# Mutating an antibody Fv against an Acinetobacter ABM domain protein

The starting design is an antibody Fv modelled against helices and adjoining loops of an ABM domain-containing protein from Acinetobacter.

Target sequence: MVIEQAQITVHAGQEQAFEKKFYEVSEVFRNTEGCQKFRLLRGIDHPQNYALVIQWTSKEIHEAFMQTAEFKQWFTAIKPFLAERIKMEHFERTL

Starting design: VH: QVQLVESGGGVVRPGRSLRLSCAASGFTFSNHAMNWVRQAPGKGLEWVAYILYDSSLKYYRDSVKGRFTISRDDSKNTLYLQMNSLRTEDTAVYYCAREHSGLDSNDYDTGYLDVWGLGTTVTVSS VL: DIVMTQSPLSLSVTPGEPASISCRSSQSLLQYGVGNYLDWYLQKPGHSPQLLIYLASKRASGVPDRFSGSGSGTEYTLKISRVEAEDVGVYYCMQSAMFPYTFGQGTKLEIK

Predicted structure:
Amino acid sequence: MVIEQAQITVHAGQEQAFEKKFYEVSEVFRNTEGCQKFRLLRGIDHPQNYALVIQWTSKEIHEAFMQTAEFKQWFTAIKPFLAERIKMEHFERTL
Amino acid sequence: QVQLVESGGGVVRPGRSLRLSCAASGFTFSNHAMNWVRQAPGKGLEWVAYILYDSSLKYYRDSVKGRFTISRDDSKNTLYLQMNSLRTEDTAVYYCAREHSGLDSNDYDTGYLDVWGLGTTVTVSS
Amino acid sequence: DIVMTQSPLSLSVTPGEPASISCRSSQSLLQYGVGNYLDWYLQKPGHSPQLLIYLASKRASGVPDRFSGSGSGTEYTLKISRVEAEDVGVYYCMQSAMFPYTFGQGTKLEIK
């Protein structure tokens, strides 16, 4: 089991539109085998910043998902909102 | 058969306004993000503005922000550029350009301008 | 803003010979899982621009296979294996990775 943290920064003033679009296209995560749960967190200190936190069965399952048409469709929908490249890292739990 | 035709260009003095139109045909206009790209005489291409397929996102190059407004009317298959407070440096041929659809279930690639209009000329001079 | 730098800015080629145009970006254009957001356009004399190559290496419909694109990250190349008279014009690279979209300066291709 691995935790993905994706750091997302959107253009100023696009925060609510981004959240709406994300919810419209987030079905892909619910429908992906090995995607166990996900959360989109909005930054309190910097509202343009978001953390997408996803629990994957394995790193290999996440990497396989990124090669799918469903991932490409999701990314294509959110790309217009991005002010920066998405920064992604995988973690494992220690507790 | 896929076609974009711009109109509304002309010669105006600085500080005046023009509205450009781009008539689209031969494709489902409401599926595509649309762009304006300009080219000053003897110069390169310069991106001007973007509008998402549902009008929920609009972006502008910094030099036109606050002066230009991009809009679309999907019932008329028409893209617009309202240009206010025109400056001599806005003198250019203005192209409308279709962005490849990210909503097409067969092709999720976006960001490239696959159809261009013929252009309409805007001249801003004293 | 992502700065796009083309090289050379002008190119004179004997018909039938190869040509190569470089494009460098100030930031990576690569999106893992999708590709590189780098496109090539040709503007023939007196015409509107037309798409040649998208996602760094995919040919647009109707583009001859003598045109090829390559590269990743910050460095990209357009190659023409055998230049023909109809290839005359100005070639532009454009990035669509981030707004604002930005073009290179253009490369003017002429026939010797």
């Amino acid at each position: 089991m691995v935790i993905e943290q994706a750091q997302i920064t959107v253009h100023a003033g696009q925060e609510q539109a981004f959240e709406k679009k994300f919810y419209e296209v987030s079905e892909v995560f619910r429908n992906t085998e090995g995607c166990q749960k996900f959360r989109l967190l909005r930054g309190i200190d910097h509202p343009q910043n978001y953390a997408l936190v996803i629990q994957w069965t394995s790193k290999e399952i996440h990497e396989a998902f990124m090669q799918t048409a469903e991932f490409k469709q999701w990314f294509t929908a959110i790309k217009p909102f991005l002010a920066e490249r998405i920064k992604m890292e995988h973690f494992e739990r220690t507790l | 058969q896929v076609q974009l035709v711009e109109s509304g260009g002309g010669v105006v003095r600085p500080g005046r306004s023009l509205r450009l139109s781009c008539a689209a045909s031969g494709f489902t206009f409401s599926n595509h993000a649309m762009n304006w790209v300009r080219q000053a005489p003897g110069k390169g291409l310069e991106w001007v503005a973007y509008i998402l397929y549902d009008s929920s996102l609009k972006y502008y190059r910094d030099s036109v922000k606050g002066r230009f407004t991009i809009s679309r009317d999907d019932s008329k298959n028409t893209l617009y550029l309202q240009m206010n407070s025109l400056r001599t440096e806005d003198t250019a041929v203005y192209y409308c350009a279709r962005e490849h659809s990210g909503l097409d279930s067969n092709d999720y690639d976006t960001g490239y301008l696959d159809v261009w209009g013929l252009g309409t000329t805007v001249t801003v001079s004293s | 803003d992502i700065v796009m730098t083309q090289s050379p800015l002008s190119l004179s080629v004997t018909p039938g010979e190869p040509a190569s145009i470089s494009c460098r970006s100030s930031q990576s254009l690569l999106q893992y899982g999708v590709g590189n957001y780098l496109d090539w356009y040709l503007q023939k004399p007196g015409h509107s621009p037309q798409l040649l190559i998208y996602l760094a290496s995919k040919r647009a419909s109707g583009v001859p296979d003598r045109f090829s694109g390559s590269g990743s990250g910050t460095e990209y190349t357009l190659k023409i294996s055998r230049v023909e008279a109809e290839d005359v014009g100005v070639y532009y690279c454009m990035q669509s990775a981030m707004f604002p979209y930005t073009f290179g300066q253009g490369t003017k291709l002429e026939i010797k």

Nothing here has been assayed: structures and effects on binding are all predictions. Numbering is sequential along each chain; binder residues are labelled heavy or light, and unlabelled residues are the target's.

CDR-H2 gathers around target P80, while CDR-H3 lies along the helical stretch from A69 to T76. CDR-L1 covers M66, F75 and K79 and reaches loop residue R85, and CDR-L3 meets K79, P80 and E84. Each variant is built on the current lead, initially this design, and compared with it.

## Light Y37→F

Light Y37→F leaves computed binding about the same and is not kept. Either ring at this CDR-L1 position packs against F75 and K79, so the tyrosine hydroxyl appears dispensable.

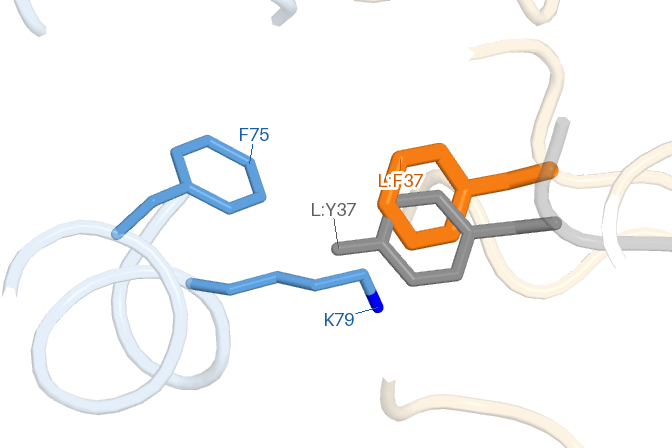
Light Y37→F beside F75 and K79, with the old side chain gray, the new one orange and target residues blue. Dashes in these pictures mark polar contacts in a single prediction; the description keeps to bonds found in a majority of the models.

## Heavy Y108→W

Heavy Y108→W comes out level in the prediction, and the lead stays. In CDR-H3, tryptophan still rests on K72 and Q73 but loses the A69 contact and the backbone hydrogen bond to T76. A new salt bridge from heavy D54 to K21 may compensate.

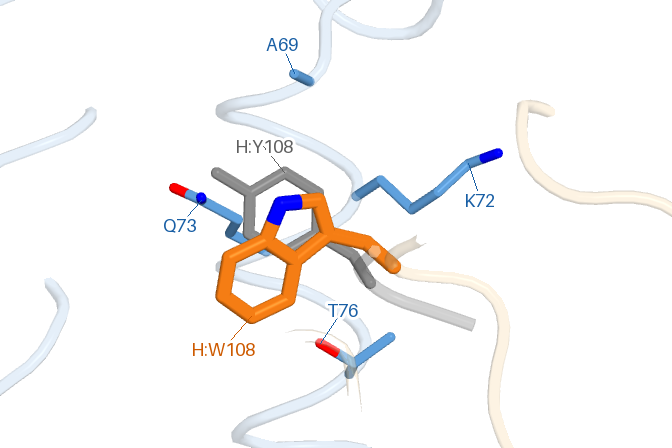
Heavy Y108→W with target A69, K72, Q73 and T76.

## Heavy Y59→K and light Y32→A

Together, heavy Y59→K and light Y32→A are predicted to weaken binding greatly, and both are dropped. In the lead, heavy Y59 of CDR-H2 packs against H11 and P80 and hydrogen-bonds to the P80 backbone, while light Y32 of CDR-L1 touches M66. The variant cannot be placed reliably. Lost aromatic packing is a plausible cause, but neither mutation can be blamed alone.

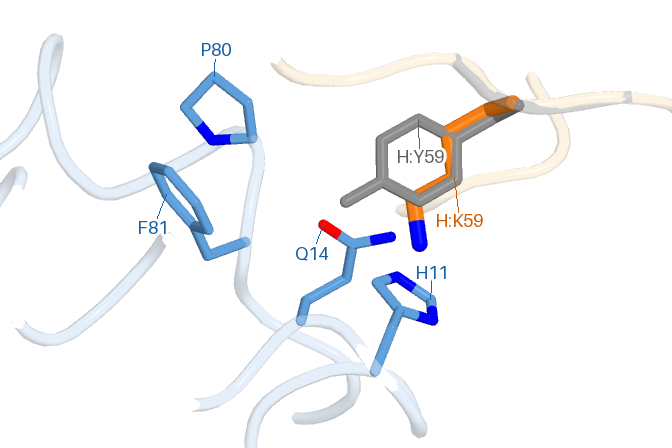
Heavy Y59→K, laid onto the earlier design's pose, near target H11, Q14, P80 and F81.

## Light L30→I and light G33→A

With light L30→I and light G33→A, computed binding holds steady, so neither is retained. Light residue 30 gives up its backbone hydrogen bond to R85, while the alanine settles on M66, which glycine only grazed. Nearby in CDR-L1, light Q31 and light Y32 gain hydrogen bonds to the I86 backbone and E4, respectively. The gains and losses seem to cancel.

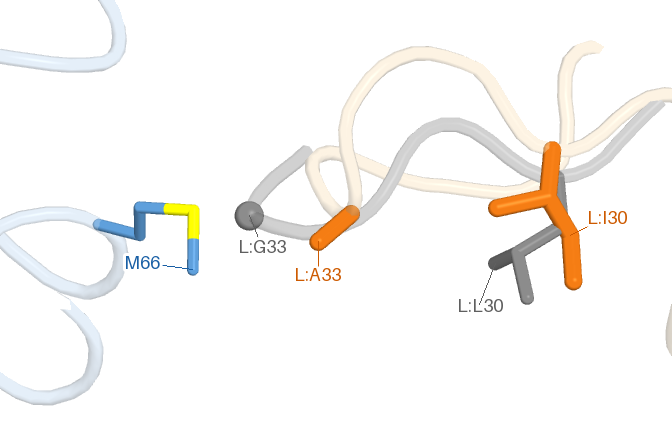
Light G33→A and light L30→I with target M66, the old binder laid onto the new pose.

## Heavy Y53→D

Heavy Y53→D makes no real difference in the prediction and is set aside. This CDR-H2 position loses its hydrogen bond to K21, and the aspartate finds no lasting partner. Neighbouring heavy D54 forms a salt bridge with K21, perhaps replacing what is lost.

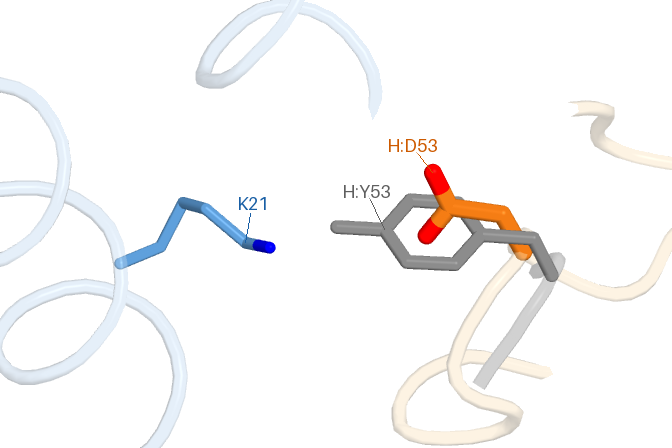
Heavy Y53→D beside target K21.

## Light Y37→R

Computed binding goes down with light Y37→R, so the tyrosine stays. Its ring lies against F75 and K79, whereas the arginine variant has no dependable pose. A positive charge beside K79 would probably be unwelcome, although no modelled contact shows that here.

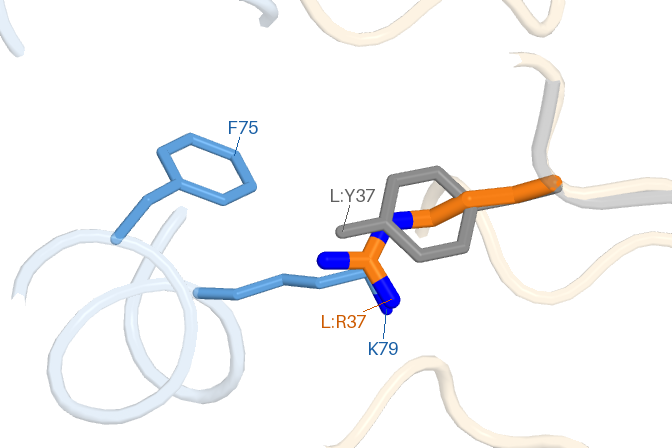
Light Y37→R, laid onto the earlier design's pose, with target F75 and K79.

## Light Y32→L

Light Y32→L roughly ties with the current lead in the prediction and is not adopted. Tyrosine packs against M66, while the smaller leucine merely brushes M66 and F71. That packing apparently contributes little.

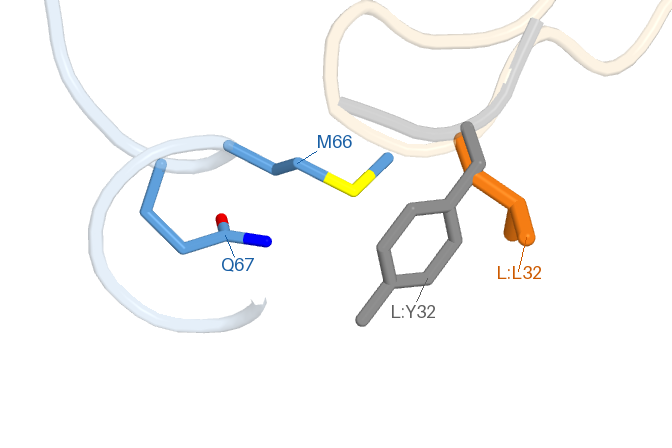
Light Y32→L near target M66 and Q67.

## Light K58→W

Light K58→W comes out behind in the prediction and is discarded. The CDR-L2 lysine sits close to K72, so replacing it removes a pairing of like charges. Tryptophan's bulk may cost more than that relief is worth, but the pose is too uncertain to say.

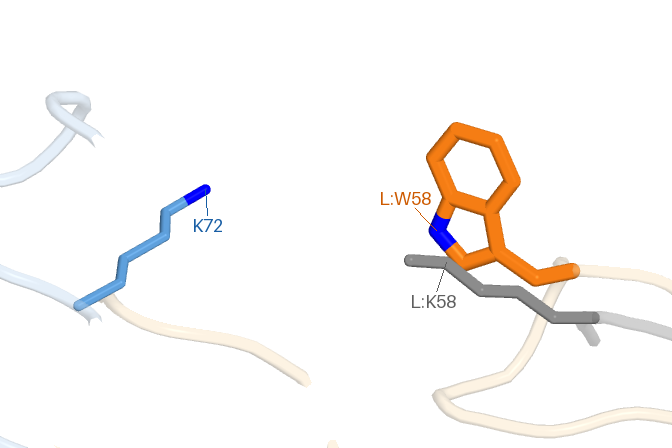
Light K58→W beside target K72.

## Light M98→L

Light M98→L is predicted to strengthen binding and gives a new lead. In CDR-L3, methionine packs against E84, and leucine keeps that contact while adding L82. Its branched, less flexible side chain may fit this target loop more snugly, with L82 offering a hydrophobic partner.

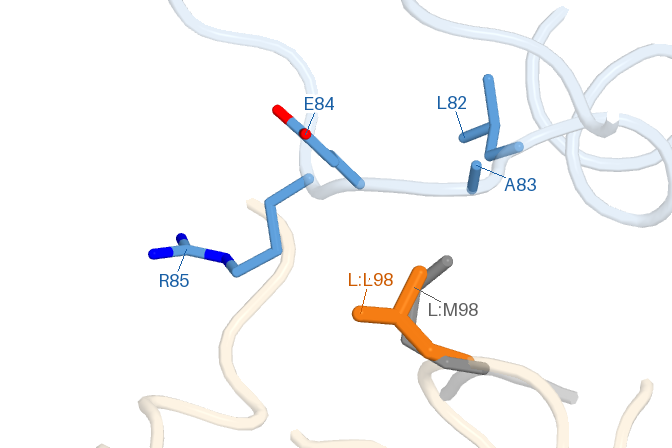
Light M98→L with target L82, A83, E84 and R85.

## Heavy L103→E

Computed binding goes up with heavy L103→E, which is carried forward. Neither residue at this CDR-H3 position touches the target consistently, so direct contacts do not explain the gain. Elsewhere, light S28 and light Q31 now pack against R85 and light Y32 hydrogen-bonds to E4, which may reflect an indirect effect.

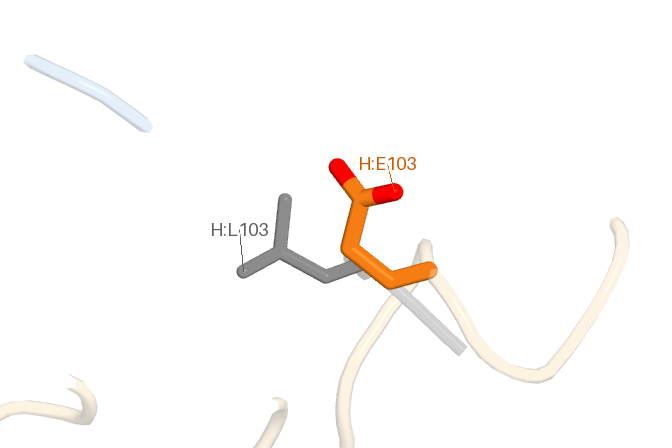
Heavy L103→E, with no target residue close enough to draw.

## Heavy L57→W

Heavy L57→W falls far behind in the prediction and is rejected. The CDR-H2 leucine sits against Q14, P80 and F81. Tryptophan trades F81 for H11 and hydrogen-bonds to the P80 backbone, but heavy Y108 loses its backbone bond to T76, and light S28 and light Q31 stop packing against R85. The large ring may push the whole Fv out of its preferred seating.

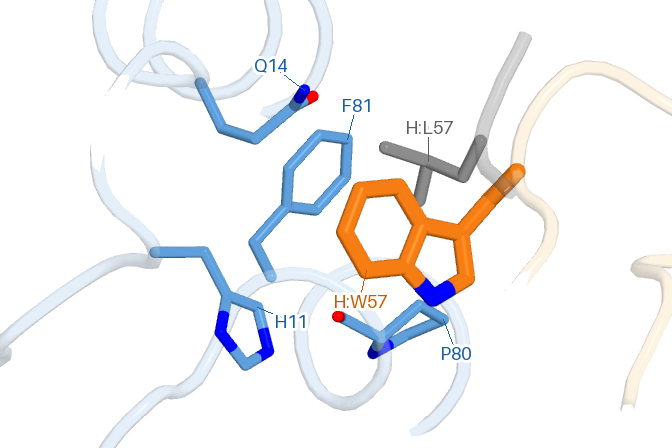
Heavy L57→W among target H11, Q14, P80 and F81.

## Light F99→V

Light F99→V comes out ahead in the prediction and joins the lead. Phenylalanine's packing against P80 gives way to a backbone hydrogen bond with H11. A smaller side chain may let the CDR-L3 main chain approach that target loop.

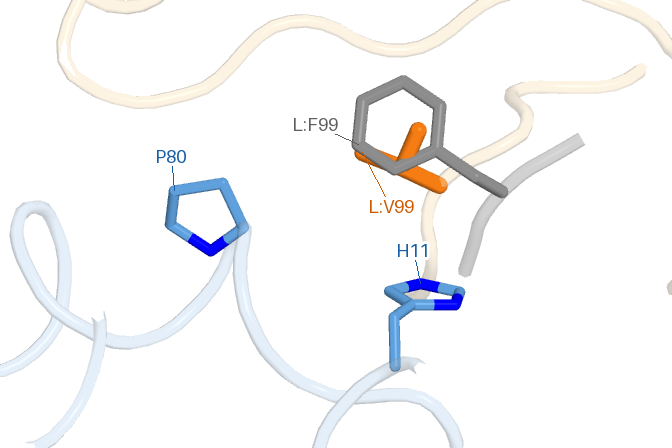
Light F99→V with target H11 and P80.

## Heavy L57→A and light V99→H

Pairing heavy L57→A with light V99→H is predicted to strengthen binding, and both are kept. Alanine retains F81 while releasing Q14 and P80, and heavy L52 now reaches F81 too. Histidine exchanges the H11 hydrogen bond for packing against P80. Reduced crowding at heavy 57 would fit the tryptophan result, but the effects of these mutations cannot be separated.

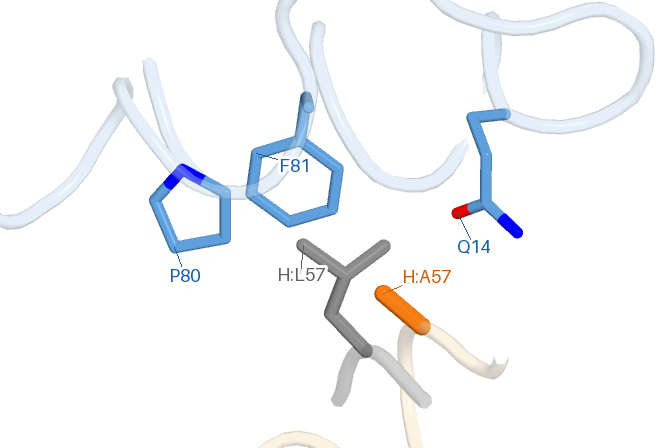
Heavy L57→A with target Q14, P80 and F81.

## Heavy Y59→K and light Y37→Q

The variant carrying heavy Y59→K and light Y37→Q comes out behind in the prediction, leaving the lead unchanged. Lysine preserves the packing and hydrogen bond at P80 but loses H11 and Q14. Glutamine only skims F75 and K79, where tyrosine packed, and heavy L52 shifts from P80 and F81 to T76. Each mutation replaces a broad ring with a flexible polar chain, and either could be responsible.

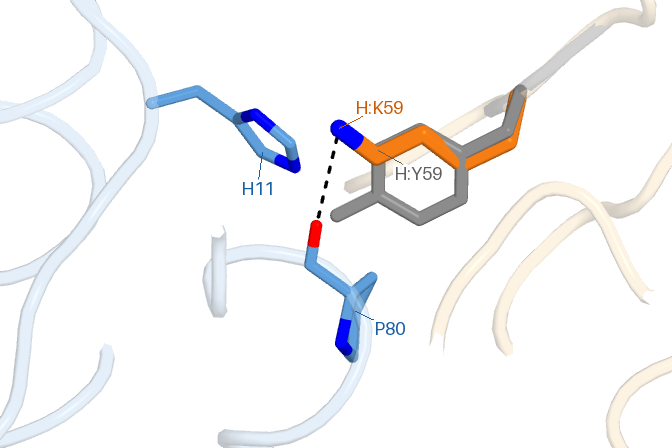
Heavy Y59→K with target H11 and P80, the old binder laid onto the new pose.

## Light Y37→R on the current lead

In this background, light Y37→R sends computed binding sharply down and is again dropped. Arginine lies against F75 and K79 as tyrosine does, but brings its positive charge close to K79. Elsewhere, heavy D54 approaches the like-charged E24, and heavy Y53 loses its bond to K21. Repulsion from K79 would account for both arginine results and for the tolerance of uncharged phenylalanine.

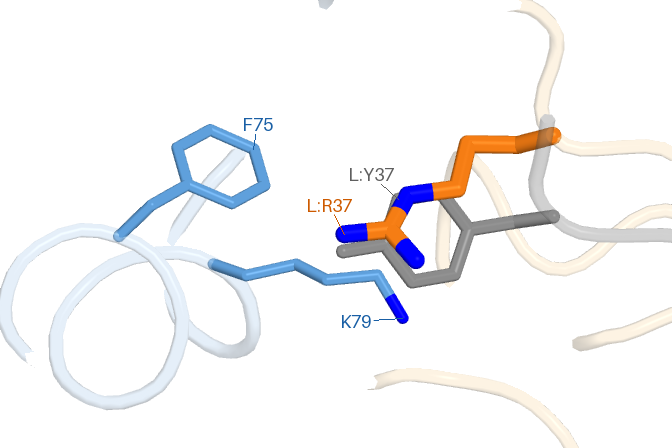
Light Y37→R beside target F75 and K79.

## Light Y32→P

Predicted binding is essentially unchanged by light Y32→P, and the tyrosine remains. In the current lead, it hydrogen-bonds to E4 and packs against M66, F71, W74, F75, I86 and M88. Proline makes only glancing contact with M66 and F71. The contacts do not explain why so much can be lost at no cost, though the earlier leucine variant also suggests a tolerant position.

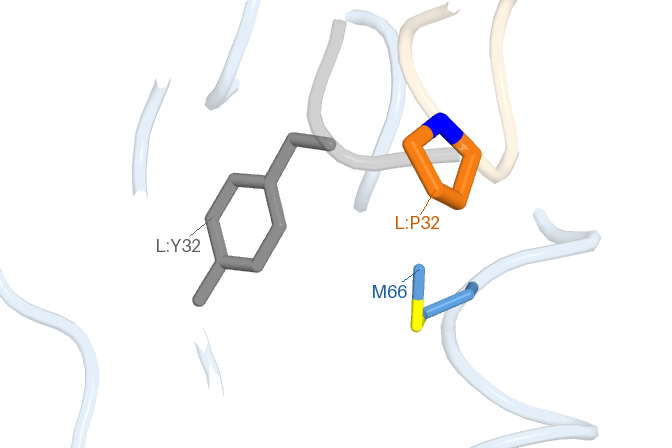
Light Y32→P near target M66, the old binder laid onto the new pose.

## Heavy D109→A and light A97→L

Computed binding goes up when heavy D109→A and light A97→L are combined, and both enter the lead. In CDR-H3, the salt bridge to K72 disappears, leaving an alanine that just brushes T76. In CDR-L3, leucine packs against R85, where the former alanine only grazed K79. Nonpolar contact along the arginine side chain may outweigh the lost ion pair, but neither mutation is tested alone.

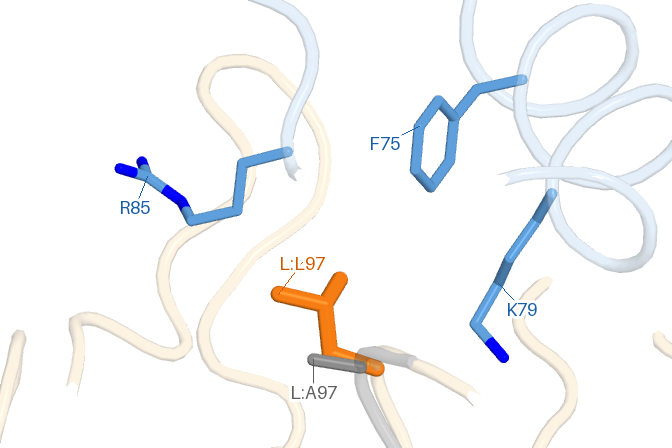
Light A97→L with target F75, K79 and R85.

## The resulting design and the target's preferences

This last variant is the best overall and comes out far ahead of the start in the prediction. It carries heavy L57→A, L103→E and D109→A, along with light A97→L, M98→L and F99→H, and its interface is modelled with confidence.

Final design: VH: QVQLVESGGGVVRPGRSLRLSCAASGFTFSNHAMNWVRQAPGKGLEWVAYILYDSSAKYYRDSVKGRFTISRDDSKNTLYLQMNSLRTEDTAVYYCAREHSGEDSNDYATGYLDVWGLGTTVTVSS VL: DIVMTQSPLSLSVTPGEPASISCRSSQSLLQYGVGNYLDWYLQKPGHSPQLLIYLASKRASGVPDRFSGSGSGTEYTLKISRVEAEDVGVYYCMQSLLHPYTFGQGTKLEIK

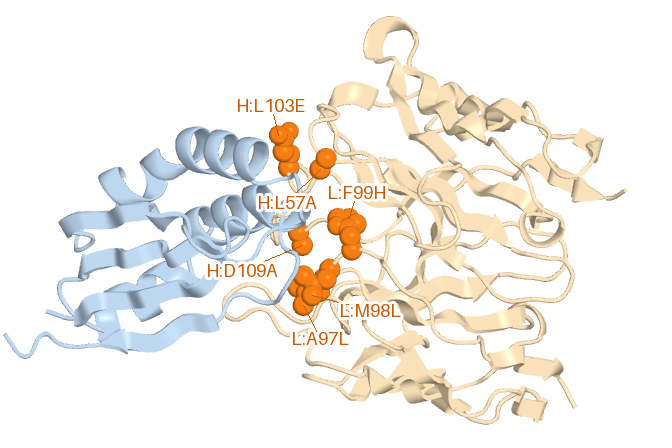
The whole final complex, with the target pale blue, the binder pale orange and side chains that differ from the start as orange spheres.

The predictions favor a binder that covers the helical surface from K72 to F81 and extends nonpolar side chains onto the L82 to R85 loop. Light 37 is best served by an uncharged aromatic ring, tyrosine or phenylalanine, against F75 and K79. Leucine suits the loop at light 98, and possibly at light 97, where it arrives together with alanine at heavy 109. Heavy Y108 and heavy T110 hold the helix around T76, with tryptophan tolerated at heavy 108.

Around P80, the favored arrangement has leucine at heavy 52, tyrosine at heavy 59 and a small residue at heavy 57, though the first is never varied and the others rest largely on paired mutations. Light 99 does well as valine, or as histidine alongside heavy A57. Glutamate is preferred to leucine at heavy 103 without steady target contact, while light 32 and heavy 53 tolerate the single substitutions tried.

The predictions argue against positive charge at light 37 beside K79, against tryptophan at heavy 57 or light 58, and against losing the ring of heavy Y59 together with that of light Y32 or light Y37.